Side-chain substitutions in a minibinder against a nuclear transport factor 2 family protein

The starting design was a 69-residue minibinder that laid two helices against a nuclear transport factor 2 family protein from Actinomycetes. No experiments stand behind the structures or binding outcomes described here; all are predictions.

Target sequence: MALVKITTSETAFPGHDPERIAAALGELTYSAEGFAGSTVAPELTWVLFEQLPETAFLKATGTSSKPHYYVEVTTLRGAMTEPSKLDLGARITHELMMIEGCAPTEENAQRIWVRFLEIADGDLVVGGQATSLATLRALVAGEDTTMDQKITDPATFATAFDHALNSGDHDRLQALYDPEATMRTSDGSVVEGHDLVGQELKNLIAVQARLENRTRHVFRRGDVALIIVDYTLRITTPDGQQVDSRGTATNVLKHTPEHGWRMIIANPQGIA

Starting binder sequence: SSEENAAKREEVTRYFLRRHLRALRAFAEKNGYTLESLATAEDPEILRQYDASIRWFRRTLRRFLSFYQ

Structure prediction before any mutation:
């Protein structure tokens, strides 16, 4: 989710298609956010053109014979780093010089200013709901997995779980659990059954968790499988800092013809 | 790691070179040149801008590569 606003003169972009310019600048932006190839991120990347009369866009020295460009890139806090901002700023600068057809020189590049703005989690309301970077990342990740397909191969379960958790969709995530499942919580206690497991899953979504799983081993015996999964869990603290933790989970899956493979024992702490 | 930084530096170099050449080609075409003929243009202003673009490319790339040393 990003906003790209270009303020320039009315004489900028002669003979150019604004949809193609918006697509090019939008793609540079959501790619810098880590969403290259997403089908969701383009819908959540807005490009605004504000083309002003020459009497309304002046330098302190007066009018200029060449267009000047003020580009504001607004993203959710944590979506970009200092290197990624500098990289995106350079890419936007080159793109605008190419569109204008001017020589790519310091003199011409200095007519293009790129400013980065960040929105803290909770400071952007979308569809009447406060949003966050973790919610956006989950939404983008969720586009790659459907809730209606049951899992037929236990080796793919951990990846499907990533997509469900990262989507922020509680119902999708809980559908990966057997109703009689048990789960070891972060304090080492065990909860069991639909309601208590469901509450732990809601808590995990509420801290805007992002999960990356890598399946190490799969041991299958009939309708039961033990999967050993290395993971990185990233959460965003209330002050906007990202905290990473790593672990190795030892999880047991159960297969039924009606539901495929589902979690029956969740142990994210492994042997700890 | 130093290996990851070396790979990133090569990636960045190829990317900025490609983008710079695309922008330079657009400039050449707008002024009645090809990318190849631009370096030997008879118009002194075109040659001045070509030379300035080469200097800016080198400066920009060096600055950006400093993040991956």
């Amino acid at each position: 989710m990003a906003l790209v606003k270009i303020t320039t003169s009315e004489t900028a972009f002669p003979g150019h298609d604004p949809e193609r310019i918006a697509a090019a600048l939008g793609e540079l932006t959501y790619s810098a956010e880590g969403f290259a190839g997403s089908t969701v991120a383009p819908e959540l990347t807005w490009v605004l053109f504000e083309q002003l009369p020459e009497t309304a866009f002046l330098k302190a020295t007066g009018t200029s014979s060449k267009p000047h460009y003020y580009v504001e890139v607004t993203t959710l806090r944590g979506a970009m780093t200092e290197p990624s901002k500098l990289d995106l700023g350079a890419r936007i600068t080159h793109e605008l010089m190419m569109i204008e057809g001017c020589a790519p020189t310091e003199e011409n590049a200095q007519r293009i200013w790129v400013r980065f703005l960040e929105i803290a989690d909770g400071d952007l309301v979308v569809g009447g709901q406060a949003t966050s970077l973790a919610t956006l990342r989950a939404l983008v990740a969720g586009e790659d997995t459907t809730m209606d397909q049951k899992i037929t191969d236990p080796a793919t379960f951990a990846t499907a779980f990533d997509h469900a958790l990262n989507s922020g969709d509680h119902d999708r995530l809980q559908a990966l659990y057997d109703p009689e499942a048990t789960m070891r919580t972060s304090d080492g206690s065990v909860v069991e059954g639909h309601d208590l497991v469901g509450q732990e899953l809601k808590n995990l979504i509420a801290v805007q968790a992002r999960l990356e799983n890598r399946t190490r081993h799969v041991f299958r015996r009939g309708d039961v499988a033990l999967i050993i999964v290395d993971y990185t869990l990233r959460i965003t603290t209330p002050d906007g800092q990202q905290v990473d933790s790593r672990g190795t989970a030892t999880n047991v899956l159960k297969h039924t013809p009606e539901h495929g493979w589902r979690m029956i024992i969740a142990n994210p702490q492994g042997i700890a | 790691s130093s290996e990851e930084n070396a790979a990133k530096r090569e990636e960045v170099t190829r990317y900025f070179l490609r983008r710079h050449l695309r922008a330079l080609r657009a400039f050449a075409e707008k002024n009645g040149y090809t990318l190849e003929s631009l370096a030997t243009a008879e118009d002194p202003e075109i040659l001045r801008q070509y030379d300035a673009s080469i200097r800016w490319f080198r400066r920009t790339l060096r600055r950006f590569l400093s993040f991956y040393q």

The binder covered a target helix running from E82 to E100, the loop from G101 to T105, and the helical residues just beyond it. Its first helix lay along target A90 through M98 and reached the loop. Its second helix crossed target P104 through E106 and continued to L86 and D87. Each design below was compared with the reference, meaning the best design up to that point, which was initially the starting one.

The first substitution was F67→A, in the binder's second helix, where the phenyl ring had rested on target L86. Relative to the reference, predicted affinity was neither appreciably raised nor lowered. Alanine made no lasting contact, and binder F64 lost its contact with target D87. This edge of the interface apparently contributed little in the starting design, which remained the reference.

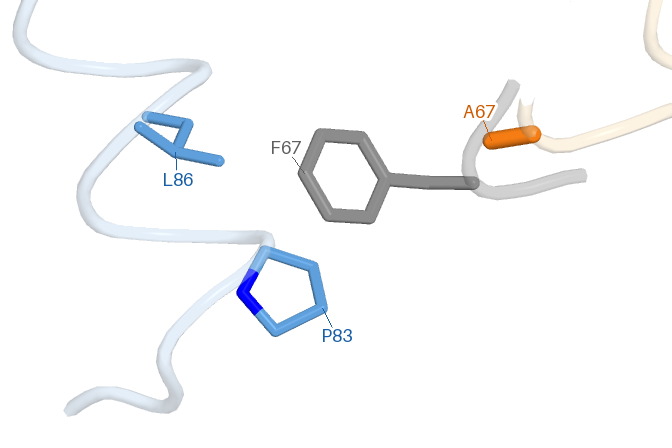
Binder F67→A beside target P83 and L86, with the old side chain gray, the new one orange and target residues blue. In every panel, a dashed line is a polar contact in that particular model; the discussion ignores those that don't recur across predictions.

Binder S53, also in the second helix, sat against P104 in the target loop. Upon S53→N, the complex was predicted to form far less readily, and serine was kept. The design could not be placed reliably on the target, so its contacts were unknown. One plausible reading was that the longer amide did not fit where the helix passed close to the proline.

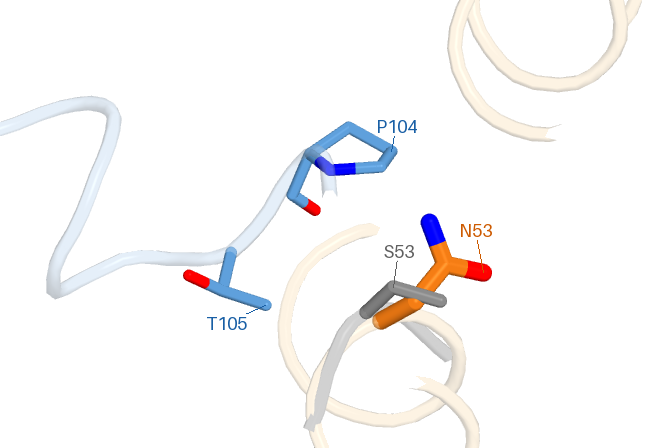
Binder S53→N, laid onto the reference pose, with target P104 and T105.

The substitution S53→V replaced the same serine, beside target P104, with a branched hydrophobic residue. It probably impaired binding, according to the prediction, and was dropped. Again no dependable bound arrangement emerged. Valine and asparagine differ in polarity but are both larger than serine, which suggested that space was limiting here.

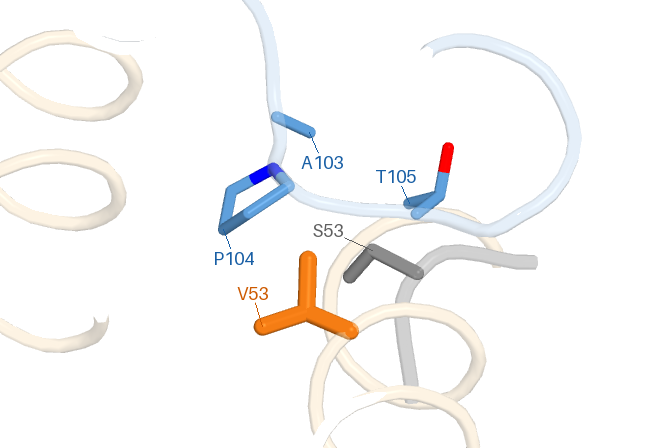
Binder S53→V with target A103, P104 and T105.

One position earlier, A52→Y put an aromatic ring in place of a binder methyl group that had touched target T105. This seemed to diminish predicted affinity greatly, so alanine stayed. The design's placement was too uncertain to show contacts, but tyrosine may have crowded the same close approach between binder helix and target loop.

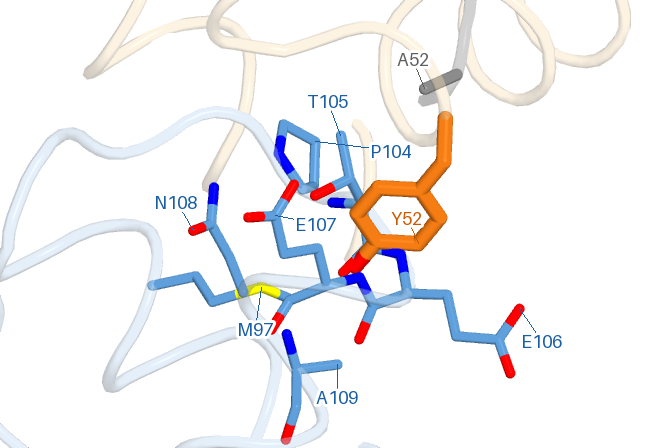
Binder A52→Y, laid onto the reference pose, with target M97 and P104 through A109.

In the binder's first helix, R19→D reversed the charge of a residue that had leaned on target H94 and formed a salt bridge with target E95. Per the model, binding moved sharply upward. Aspartate kept the H94 contact and formed a salt bridge with target R91, while binder R22 took over the pairing with E95 and binder H20 came against H94. Binder Y15 lost its hydrogen bond to R91, and binder R18 now lay near that like charge. The likely benefit was that an arginine-rich stretch of the binder could now complement both the positive and the negative side chain on the target helix. This design became the reference.

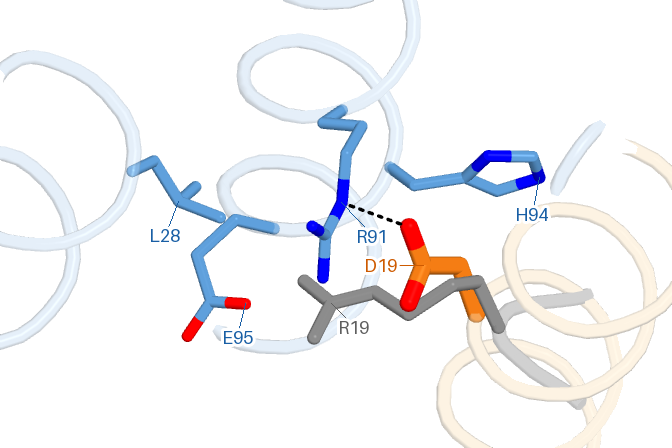
Binder R19→D with target R91, H94 and E95.

Next came F16→L, at a first-helix binder position whose ring had covered target A90 and H94. In the prediction, it rendered the binder about as sticky toward the target as before. Leucine merely grazed those residues, binder H20 lost its packing and hydrogen bond with H94, and binder F67 parted from target P83. The contacts did not explain why these losses cost so little. The reference kept F16.

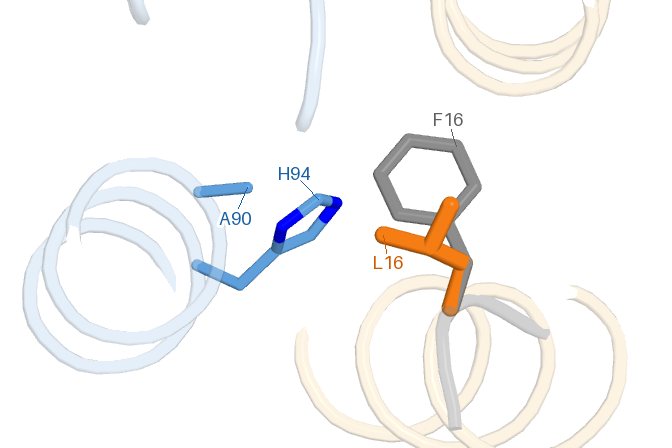
Binder F16→L with target A90 and H94, the earlier binder laid onto the new pose.

The following design carried H20→D. This first-helix histidine had hydrogen-bonded to target H94 while nestling against both H94 and P104. Computed affinity was greatly lowered relative to the reference, and histidine was retained. No trustworthy complex was obtained. Aspartate may have been too short to span those target residues, and its charge costly to shield from water.

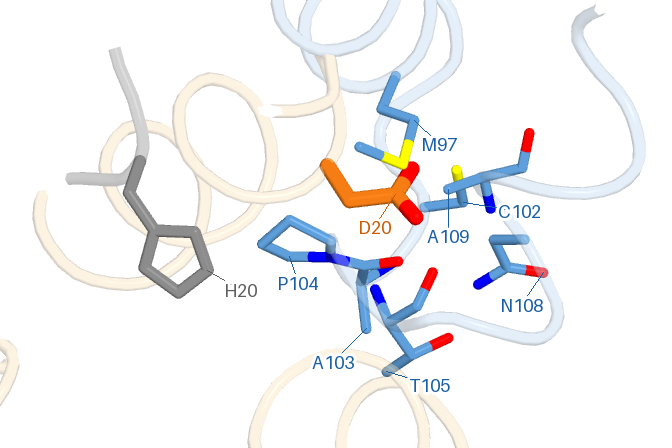
Binder H20→D, laid onto the reference pose, with target M97 and loop residues C102 through T105.

Back in the second helix, binder F64 lay against target L86 and A90. Upon F64→I, the modelled complex formed more readily. Isoleucine held on to L86 but not A90, and binder Y68 settled against target D87. The smaller hydrophobic side chain may have let the end of the binder seat more comfortably. This design, carrying D19 and I64, became the reference.

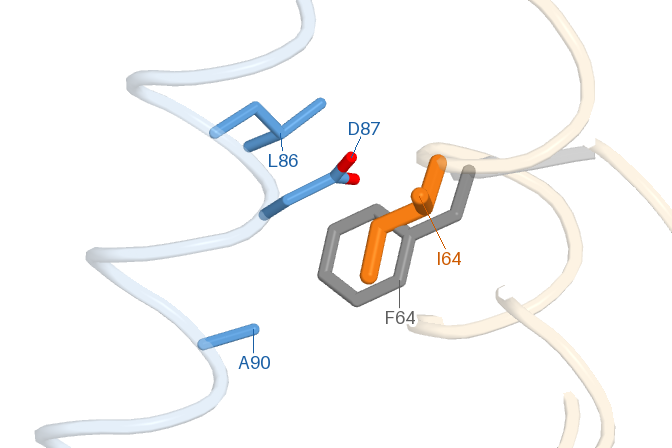
Binder F64→I with target L86, D87 and A90.

On this background, F16→L again replaced the binder ring lying over target A90 and H94. It probably made no real difference to predicted binding and was not carried forward. Leucine brushed target D87, A90, R91 and H94, while binder Y68 lost its hydrogen bond and packing with D87. Similar results on both backgrounds suggested that position 16 did not require an aromatic ring.

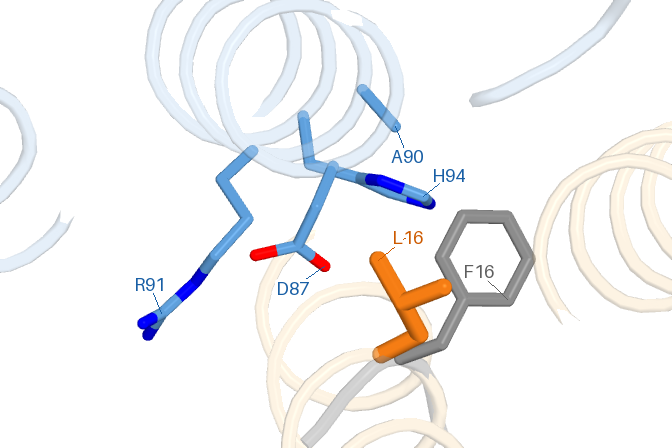
Binder F16→L with target D87, A90, R91 and H94.

The substitution W56→S exchanged a large second-helix side chain for a small polar one. The binder's tryptophan had touched T93, H94 and M97 on the target helix, along with target P104, T105, E106 and A109. The change seemed to diminish modelled affinity severely, and W56 stayed. Serine reached T105 and E106 and hydrogen-bonded to the E106 backbone, but the other contacts vanished, as did those between binder H20 and target H94. A hydrogen bond apparently could not replace a broad ring filling the space between helix and loop.

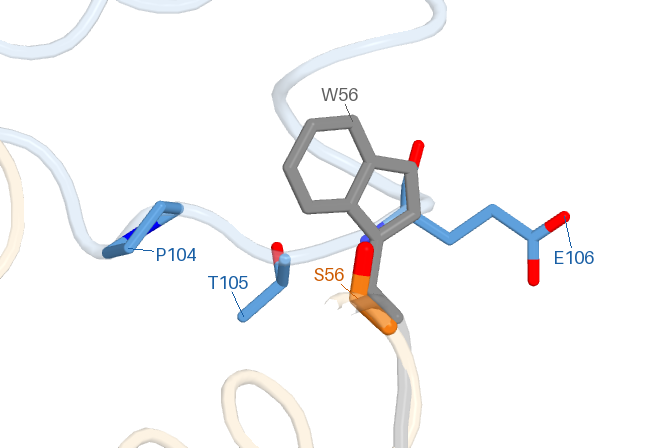
Binder W56→S with target P104, T105 and E106, the earlier binder laid onto the new pose.

With H20→F, a nonpolar ring replaced the binder histidine that had touched target P104 and hydrogen-bonded to target H94. Per the model, binding moved downward, leaving the reference unchanged. Phenylalanine met P104 but lost H94, and binder Y15 and Y68 both lost hydrogen bonds to target D87. Taken with the aspartate design, this suggested that the site favored histidine's combination of ring shape and hydrogen bonding over either property alone.

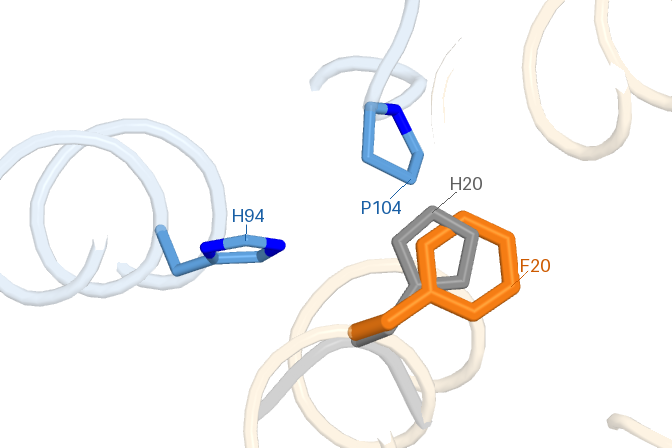
Binder H20→F with target H94 and P104.

Earlier in the first helix, V12→I added a carbon to a binder side chain that had only skimmed target D87. In the calculation, it rendered the binder stickier toward the target. Isoleucine itself still made only glancing contact. Elsewhere, binder Y15 and I64 pressed against D87 as Y68 let go of it, and binder R48 formed a salt bridge with target E107. The benefit was therefore probably indirect, perhaps through a shift in seating or because isoleucine suits a helix better than valine. This design became the reference.

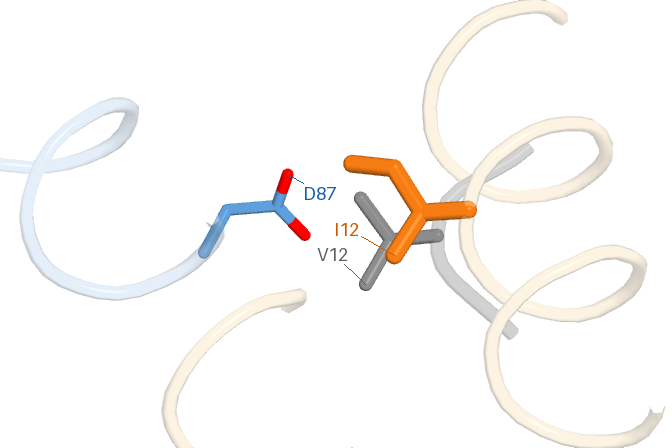
Binder V12→I with target D87.

Another design carried L47→N, at a second-helix binder position with no persistent target contact. Relative to the reference, expected affinity was neither noticeably raised nor lowered. Asparagine also stayed clear of the target, which probably explained the tolerance. The reference kept leucine.

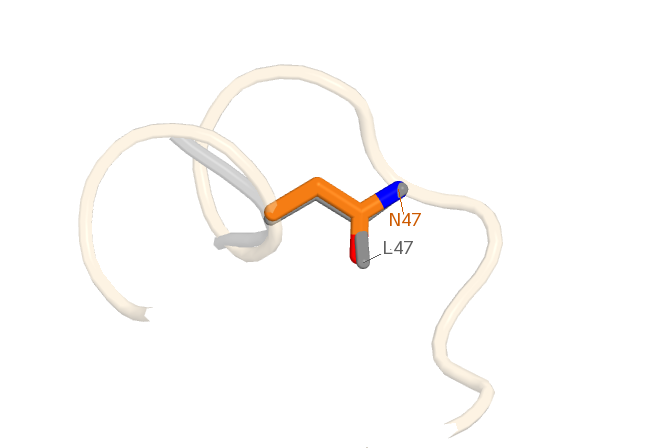
Binder L47→N, the earlier binder laid onto the new pose, with no target residue close enough to draw.

In the first helix, binder A26 rested on target M98. Upon A26→V, the complex was predicted to form about as readily. Valine touched the same methionine, so there seemed to be room for extra bulk but no new partner for it. Alanine was retained.

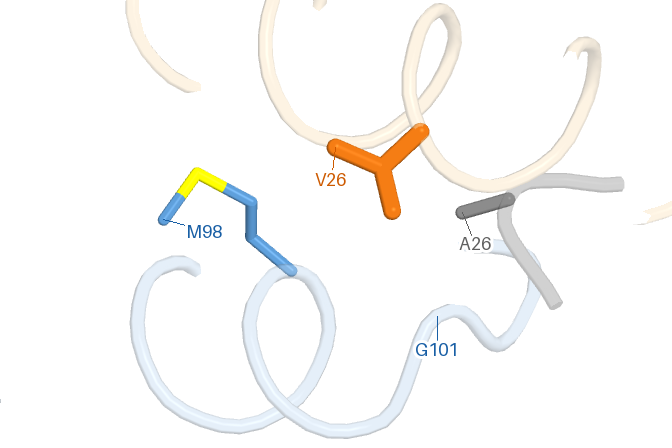
Binder A26→V with target M98 and G101.

The best design of the series combined R19→D, F64→I and V12→I. It ranked far above the starting design in predicted binding, and its interface was modelled with confidence.

Final binder sequence: SSEENAAKREEITRYFLRDHLRALRAFAEKNGYTLESLATAEDPEILRQYDASIRWFRRTLRRILSFYQ

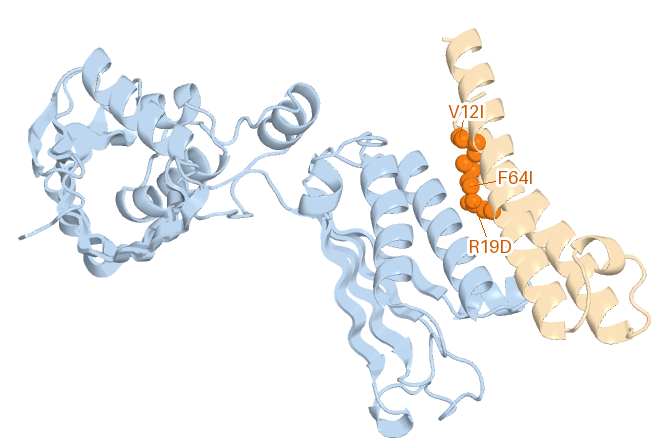
The whole final complex, with the target pale blue, the binder pale orange and the side chains that differ from the start as orange spheres.

Overall, the predictions favored a binder anchored between the target's H94 helix and P104 loop, with the broad ring of tryptophan at binder position 56 and a hydrogen-bonding histidine at 20. They favored small residues at binder positions 52 and 53, next to the loop, and aspartate at 19 to meet target R91 while binder R22 paired with target E95. Isoleucine was preferred to phenylalanine at binder position 64, against target L86, and to valine at 12. The substitutions tried at binder positions 16, 26, 47 and 67 were tolerated without clear gain. The changes to avoid, by these predictions, were adding bulk at 52 or 53, cutting W56 down to a small side chain, and trading H20 for an acid or a purely nonpolar ring.